# Side-chain swaps in a minibinder against a PIN family toxin

The starting design was a helical minibinder of 74 residues, set against the PIN family toxin of a toxin-antitoxin system from the Microgenomates group.

Target: MARNKTRVVLDTNVLVSAIVFGGTPKEVLNLILKEEFIGVTSISLMAELSEVVHKKFSFKKPDLEYLEEQINIDFEVVKPRNSVRSARDDDDNRVLEAAITGECDYIITGDEDLLVLKKYKNIRILTPKEFLSSIVKL

Starting binder: QFELFWEKRDLSLEDFVERVNSFIRLVRDEVSKERIATLEALLAEVEEEPTEETYDKFQDELYKVLKEVLKKEQ

In silico complex, binder last:
């Protein structure tokens, strides 16, 4: 049997972009929905996503519950136990914590503060476009 | 309201532009005028030539706008 599939965490803005606008973020999300990769998230990242879509995109409680249900079906949800302070922004640290706890191979982000790191503890940090390019050589 | 794209739907160019303009209206007061102006200019480039390159440039700016919006949630 093959080893575990590649594991990825998407930061909140990539997931918002995928859900609301589509594009290359949606292409990455679609690979997770097709089970080609394992999408990882965390309780804190889910809370961040819910707050943004509620406040900025007018999602009401039924929509938030639907989103939470879909994430629990299609993503592995982790609960980080160790604090990370490697980034200046606490939201970025929540992404790093989830990636470590979920044993991820990639962090998918559009945030230059994370992208400048290039790697974090052997986890590659890429944009959705860079990630898709890296796997397309097939 | 914005529909969830959890399922396998692609936006037409027209729907994409409409969603972006709706988003800009919602967040205009929370993001710098220069950032908004840049996003609008890149959207116009997508409308004029909807290519991988114009979408990618727009997407890169969209991430920056979304980050500013997220930071204002404190």
């Amino acid at each position: 049997m093959a080893r575990n599939k590649t594991r990825v965490v998407l930061d909140t803005n990539v997931l918002v972009s995928a859900i609301v606008f589509g594009g290359t973020p949606k292409e990455v999300l679609n690979l997770i929905l097709k089970e080609e990769f394992i999408g990882v998230t965390s309780i804190s990242l889910m809370a961040e996503l819910s707050e943004v879509v509620h406040k900025k995109f007018s999602f009401k409680k039924p929509d938030l519950e639907y989103l939470e249900e879909q994430i629990n079906i299609d993503f592995e949800v982790v609960k980080p136990r160790n604090s990370v302070r490697s980034a200046r922004d606490d939201d970025d640290n929540r992404v790093l914590e989830a990636a470590i706890t979920g044993e991820c191979d990639y962090i998918i982000t559009g945030d230059e503060d994370l992208l400048v790191l290039k790697k974090y503890k052997n986890i590659r940090i890429l944009t959705p476009k860079e990630f898709l390019s890296s796997i397309v050589k097939l | 309201q914005f529909e969830l794209f959890w399922e396998k739907r692609d936006l037409s160019l027209e729907d994409f532009v409409e969603r972006v303009n709706s988003f800009i209206r919602l967040v205009r007061d929370e993001v710098s005028k220069e950032r908004i102006a840049t996003l609008e200019a890149l959207l116009a480039e997508v409308e004029e030539e909807p290519t991988e390159e114009t979408y990618d440039k727009f997407q890169d700016e969209l991430y920056k706008v979304l980050k500013e919006v997220l930071k204002k949630e404190q």

The binder's first helix lay on a largely nonpolar patch around the target's Ile19, Phe59 and Leu67. Its second helix met the target's Phe21 and Lys56, while its fourth ran past Ser17 and Pro25 toward acidic residues such as Asp111 and Glu48.

Every structure and outcome here came from computation, not from an experiment. Each trial modified the incumbent, the best design up to that point. Swapped residues always belong to the binder, and the partners they touch to the target.

## Trial 1

Tryptophan 6 went to methionine, lysine 8 to phenylalanine and leucine 70 to lysine. Trp6 had covered the nonpolar patch and hydrogen bonded to Asp74, Lys8 had grazed Lys26, and Leu70 had rested on Glu48.

The modelled interaction stayed about the same, so the incumbent remained. Met6 only brushed Tyr66 and Phe8 still grazed Lys26, while Lys70 formed a salt bridge with Glu48. Gains and losses may have cancelled.

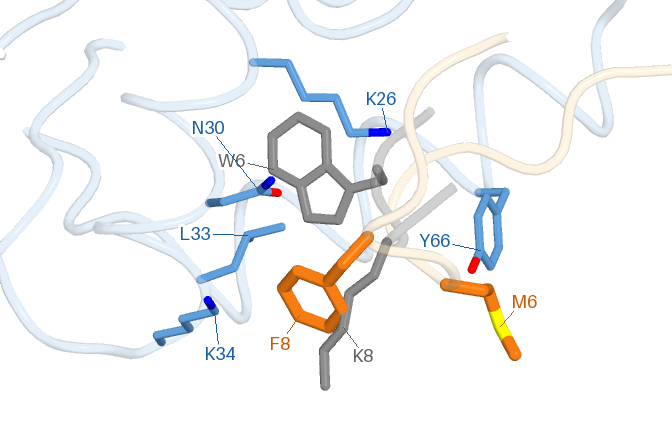
Tryptophan 6 to methionine and lysine 8 to phenylalanine, with old side chains (gray) overlaid on the new pose (orange) near target Lys26, Leu33 and Tyr66 (blue). Each close-up shows one of several predicted models, with close polar atoms joined by dashes; a bond that most other predictions lack is treated as absent in the text.

## Trial 2

The swaps were phenylalanine 2 to tyrosine, glutamine 59 to phenylalanine and lysine 71 to asparagine. Phe2 had touched the target's Val20, Phe57 and Phe59, Gln59 had hydrogen bonded to Ser17, and Lys71 had skimmed Asp89.

Predicted binding was essentially unchanged, and nothing was kept. Tyr2 had no stable partner, but the new ring at 59 lay against Ser17, Phe21 and Pro25, perhaps compensating for the lost hydrogen bond.

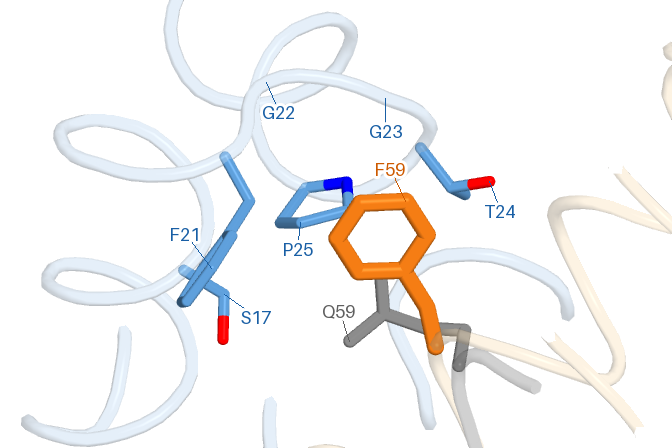
Glutamine 59 to phenylalanine, beside target Ser17, Phe21 and Pro25.

## Trial 3

Tryptophan 6, on the nonpolar patch, was changed to isoleucine, and leucine 70, against Glu48, to lysine.

The pair was predicted to stabilize the complex, making this the incumbent. Ile6 made only light contacts, whereas Lys70 bridged to both Glu48 and Asp91 and touched Asn13 and Val52. A positive charge plausibly suited that acidic corner. However, Lys70 had also appeared in trial 1 without a net gain, so it could not take sole credit.

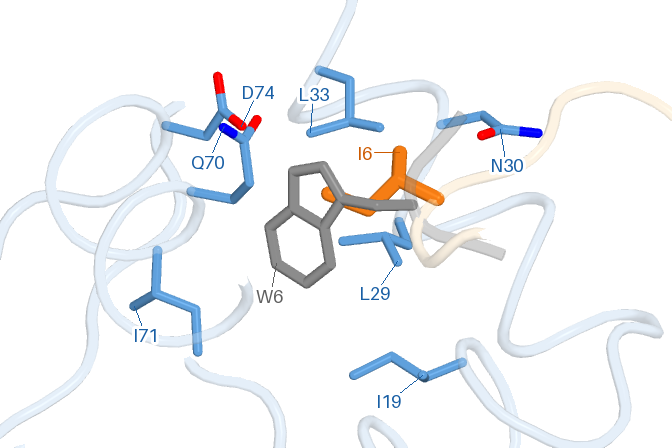
Tryptophan 6 to isoleucine, among target Ile19, Leu29, Leu33 and Gln70.

## Trial 4

Glutamate 7 to phenylalanine was paired with glutamine 59 to aspartate. Glu7 had made a backbone hydrogen bond to Lys26, and Gln59 had engaged Ser17 and Pro25.

This variant was predicted to bind far more weakly and was dropped. Phe7 found no lasting contact, and Asp59 merely grazed Thr24 and Pro25. Since phenylalanine had been tolerated at 59, aspartate's short reach and charge seemed likelier problems than the missing Ser17 bond alone.

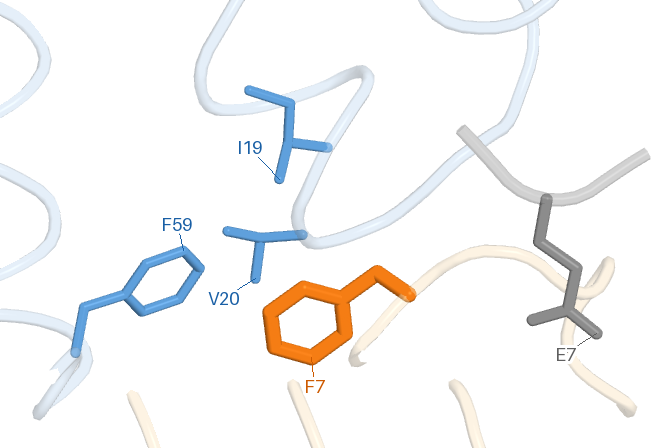
Glutamate 7 to phenylalanine, with the old binder overlaid on the new pose, near target Ile19, Val20 and Phe59.

## Trial 5

Lysine 8 went to glutamine, valine 20 to threonine and tyrosine 63 to asparagine. Lys8 had brushed Lys26, the valine had leaned on Phe21, and Tyr63 had nestled among Asn13, Val14, Gly110 and Pro128.

The modelled interaction got much weaker, and the incumbent stood. Thr20 and Asn63 kept only glancing contacts, and the binder's Leu11 and Phe23 lost their packing against Phe21. More polar side chains probably served both sites poorly.

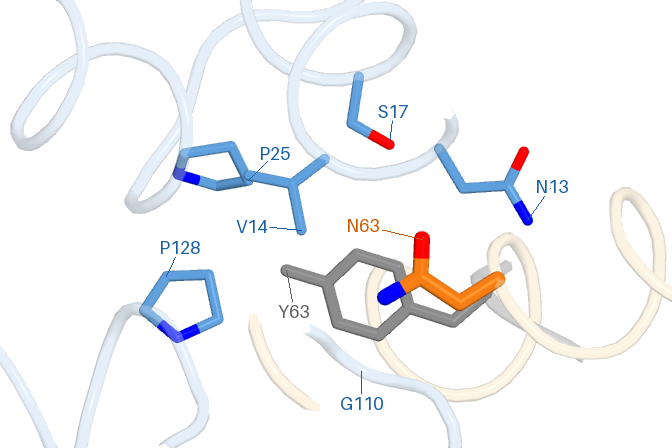
Tyrosine 63 to asparagine, with target Asn13, Val14, Gly110 and Pro128.

## Trial 6

This trial combined phenylalanine 2 to tyrosine, leucine 4 to valine and glutamate 7 to phenylalanine. Phe2 had touched Phe59, Leu4 had no regular partner by now, and Glu7's backbone had bonded to Lys26.

Predicted stability held about level, and the swaps were set aside. Tyr2 made faint contacts, while Phe7 settled against Ile19, Leu29, Leu33 and Gln70. That tolerance of Phe7 suggested that Asp59 had been the larger liability in trial 4.

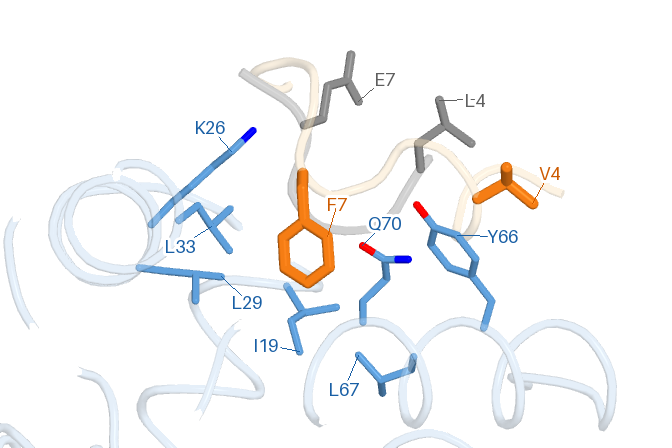
Glutamate 7 to phenylalanine and leucine 4 to valine, near target Ile19, Leu29, Leu33 and Tyr66.

## Trial 7

Phenylalanine 5 was changed to asparagine and leucine 11 to alanine. Phe5 had sat among Ile19, Phe59, Tyr66 and Leu67, and Leu11 against Phe21.

Together they were predicted to destabilize the complex greatly, and neither was retained. Both new residues lacked stable contacts, and the binder's Glu73 lost its salt bridge to Lys55. Removing two large hydrophobic groups likely left nonpolar target surface uncovered.

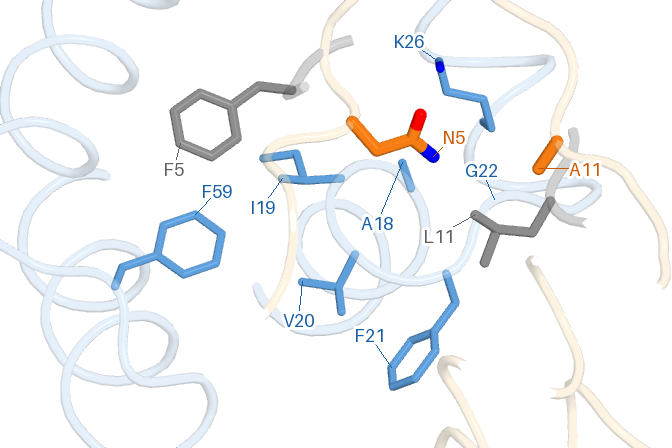
Phenylalanine 5 to asparagine and leucine 11 to alanine, with target Ile19, Phe21 and Phe59.

## Trial 8

The swaps were glutamate 7 to histidine, leucine 11 to arginine and leucine 26 to proline. The old residues had contacted the target's Lys26, Phe21 and Lys56, respectively.

Much weaker binding was predicted, leaving the incumbent in place. None of the replacements held on to the target. Proline, which lacks a backbone amide hydrogen, may also have disrupted the second helix.

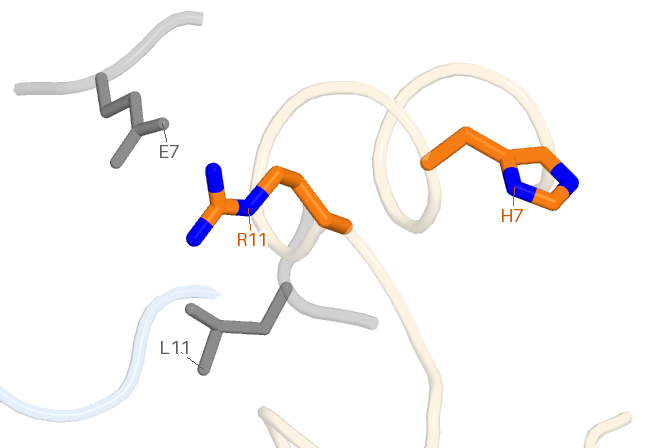
Glutamate 7 to histidine and leucine 11 to arginine, with the old binder overlaid on the new pose and no target residue within drawing range.

## Trial 9

Arginine 9 went to valine and phenylalanine 23 to methionine. Arg9 had made a backbone hydrogen bond to Lys26, and Phe23 had lain against Phe21 and Phe57.

The modelled interaction weakened sharply, and the variant was discarded. It could not be placed reliably on the target, so its contacts were unknown. Lost aromatic packing was only a possible explanation.

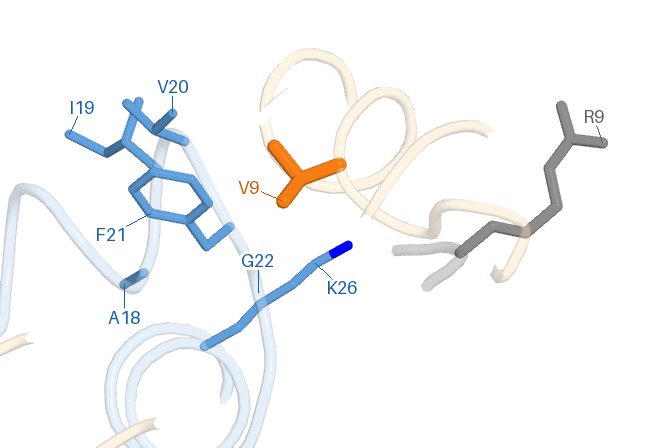
Arginine 9 to valine, with the variant overlaid on the earlier pose, near target Val20, Phe21 and Lys26.

## Trial 10

Leucine 4 was changed to valine, lysine 70 to methionine and glutamate 73 to leucine. Leu4 had lacked a regular partner, and Lys70 had bridged to Glu48 and Asp91. Glu73 had paired with Lys55 and Lys56 but sat near the like-charged Glu51.

This design was predicted to bind more tightly and became the incumbent. Met70 rested on Thr12, Glu48 and Val52, Leu73 on Glu51, Val52, Lys55 and Lys56, and Val4 just reached Tyr66. The binder's Lys67 also gained a salt bridge to Asp89.

Exposed salt bridges often contribute little because water competes for the charges. Covering Val52 and relieving repulsion may have been worth more, though no swap was isolated.

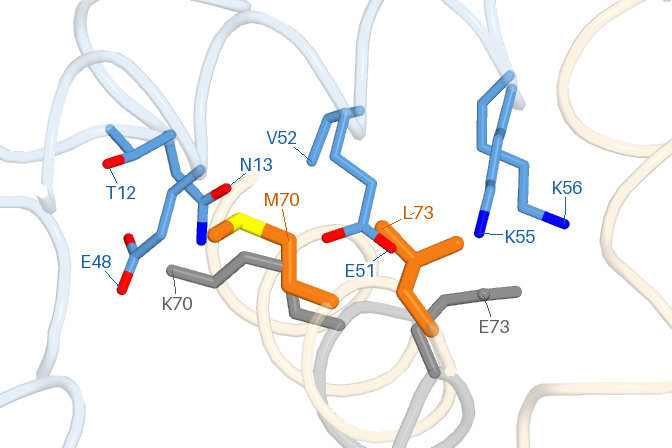
Lysine 70 to methionine and glutamate 73 to leucine, with target Glu48, Glu51, Val52 and Lys56.

## Trial 11

Glutamate 7 to phenylalanine and glutamine 59 to aspartate returned on the new incumbent. Glu7 now had no lasting contact, while Gln59 still engaged Ser17 and Pro25.

The pair was predicted to destabilize the complex and was not kept. Phe7 reached Leu29, but Asp59 only skimmed its neighbours, with no hydrogen bond. Suspicion again fell on aspartate.

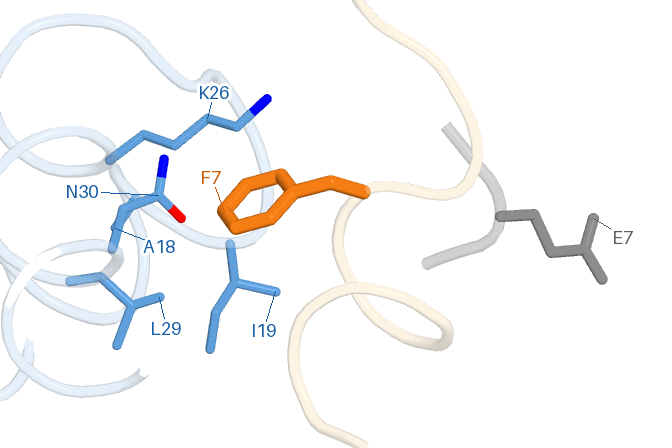
Glutamate 7 to phenylalanine, with the old binder overlaid on the new pose, near target Ile19, Lys26 and Leu29.

## Trial 12

Glutamine 1 went to tyrosine, valine 69 to glutamine and glutamine 74 to arginine. Gln1 had brushed Tyr66 and Gln70, Val69 had leaned on Lys56, and Gln74 had no fixed partner.

The modelled interaction got far weaker, so the incumbent stayed. Yet Tyr1 made a backbone hydrogen bond to Tyr66, Gln69 bonded to Lys56, and Arg74 bridged to Glu48 and Asp91. These contacts did not explain the result.

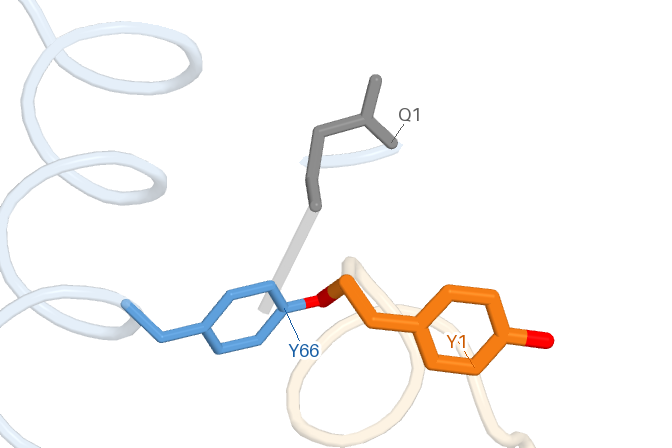
Glutamine 1 to tyrosine, with the old binder overlaid on the new pose, beside target Tyr66.

## Trial 13

This trial combined phenylalanine 5 to asparagine, leucine 26 to glutamate and tyrosine 63 to asparagine. Phe5 had touched Phe59, Asp63 and Tyr66, and Leu26 had met Lys56. Tyr63 had spanned Val14, Pro25, Gly110 and Pro128.

Predicted to bind more weakly, the variant was dropped. Asn5 lost contact, Glu26 stayed against Lys56, and Asn63 retained only Gly110. Losing two aromatic rings was the likely cost.

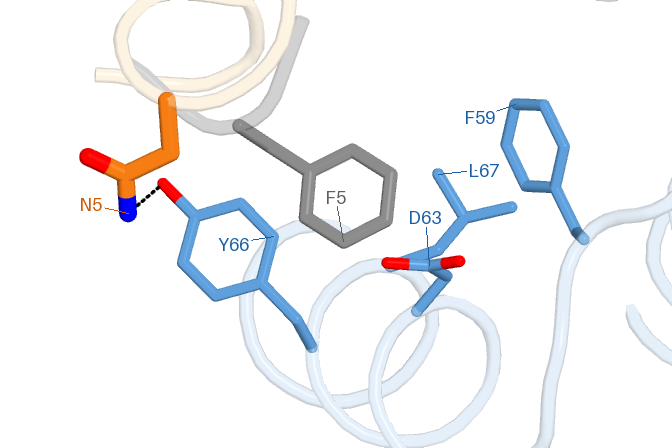
Phenylalanine 5 to asparagine, with target Phe59, Asp63, Tyr66 and Leu67.

## Trial 14

The binder's glutamate 48 went to alanine and tyrosine 63 to asparagine. The glutamate had no stable target contact, whereas Tyr63 had occupied its site between Val14, Pro25, Gly110 and Pro128.

A large destabilization was predicted, and the incumbent held. Ala48 likewise had no partner, and Asn63 again kept only Gly110. This was the clearest hint that the ring mattered, although an indirect effect of Ala48 remained possible.

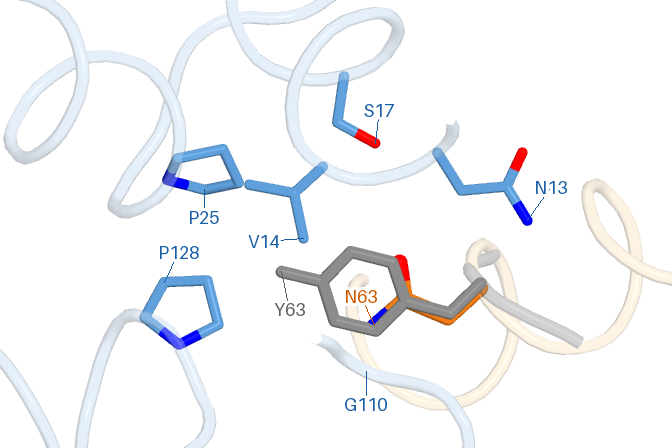
Tyrosine 63 to asparagine, among target Val14, Pro25, Gly110 and Pro128.

## Trial 15

The swaps were phenylalanine 2 to tyrosine, leucine 11 to proline and tyrosine 63 to asparagine. Phe2 now lay among Leu33, Leu67, Gln70, Ile71 and Phe75. Leu11 had grazed Val20 and Phe21, and Tyr63 had filled its usual site.

The modelled interaction became much weaker, and nothing carried forward. Tyr2 shifted to the target's Asp63, Pro11 brushed Phe21, and Asn63 touched only Gly110. Packing losses at both ends of the interface probably contributed.

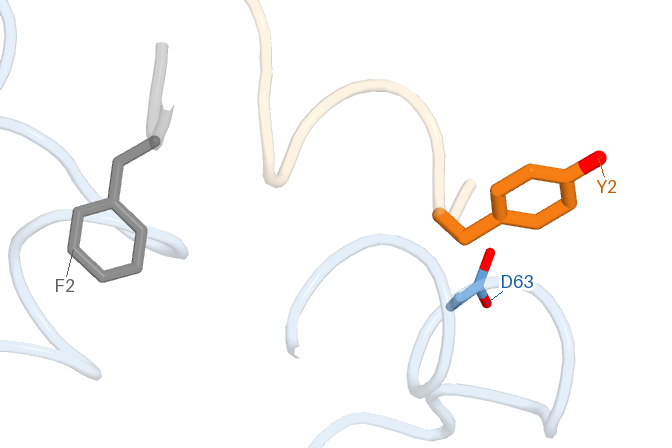
Phenylalanine 2 to tyrosine, with the old binder overlaid on the new pose, beside target Asp63.

## Trial 16

Phenylalanine 5 went to leucine, leucine 11 to histidine and phenylalanine 16 to methionine. Phe5 had contacted Phe59, Asp63 and Tyr66, while the other two had lightly touched Phe21.

The variant was predicted to bind more weakly and was set aside. Leu5 kept only Tyr66, and Met16 still skimmed Phe21. His11 gained packing against Phe21, Gly22 and Lys26, apparently too little to offset the lost rings.

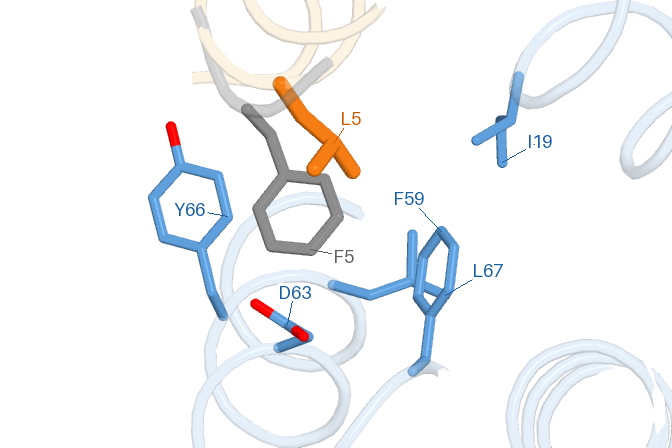
Phenylalanine 5 to leucine, with target Ile19, Phe59, Asp63 and Tyr66.

## The final design and what the target wants

The best design came from trial 10 and was predicted to bind more tightly than the start. It carried leucine 4 to valine, tryptophan 6 to isoleucine, leucine 70 to methionine and glutamate 73 to leucine.

Final binder: QFEVFIEKRDLSLEDFVERVNSFIRLVRDEVSKERIATLEALLAEVEEEPTEETYDKFQDELYKVLKEVMKKLQ

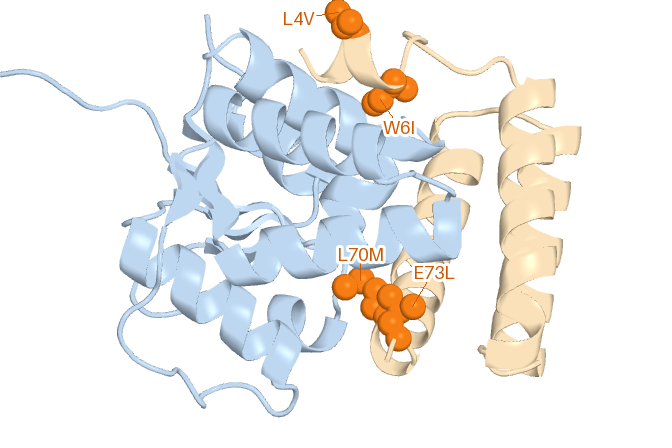
The final complex, with the target pale blue, the binder pale orange and side chains that differ from the start as orange spheres.

The predictions favored aromatic rings at binder positions 5, 23 and 63, most consistently Tyr63 against the target's Val14, Pro25 and Pro128. They also favored nonpolar side chains at 11 and 20 around the target's Phe21, and a sizeable uncharged residue at 59. Methionine at 70 and leucine at 73 suited the surface around the target's Val52, while the binder's Lys64 and Lys67 paired with nearby acids. Position 6 did not need tryptophan.

Because swaps always came in groups, these preferences were inferences. The predictions argued against asparagine at 5 or 63, aspartate at 59, proline in the second helix, and assuming that extra hydrogen bonds or salt bridges would improve a design.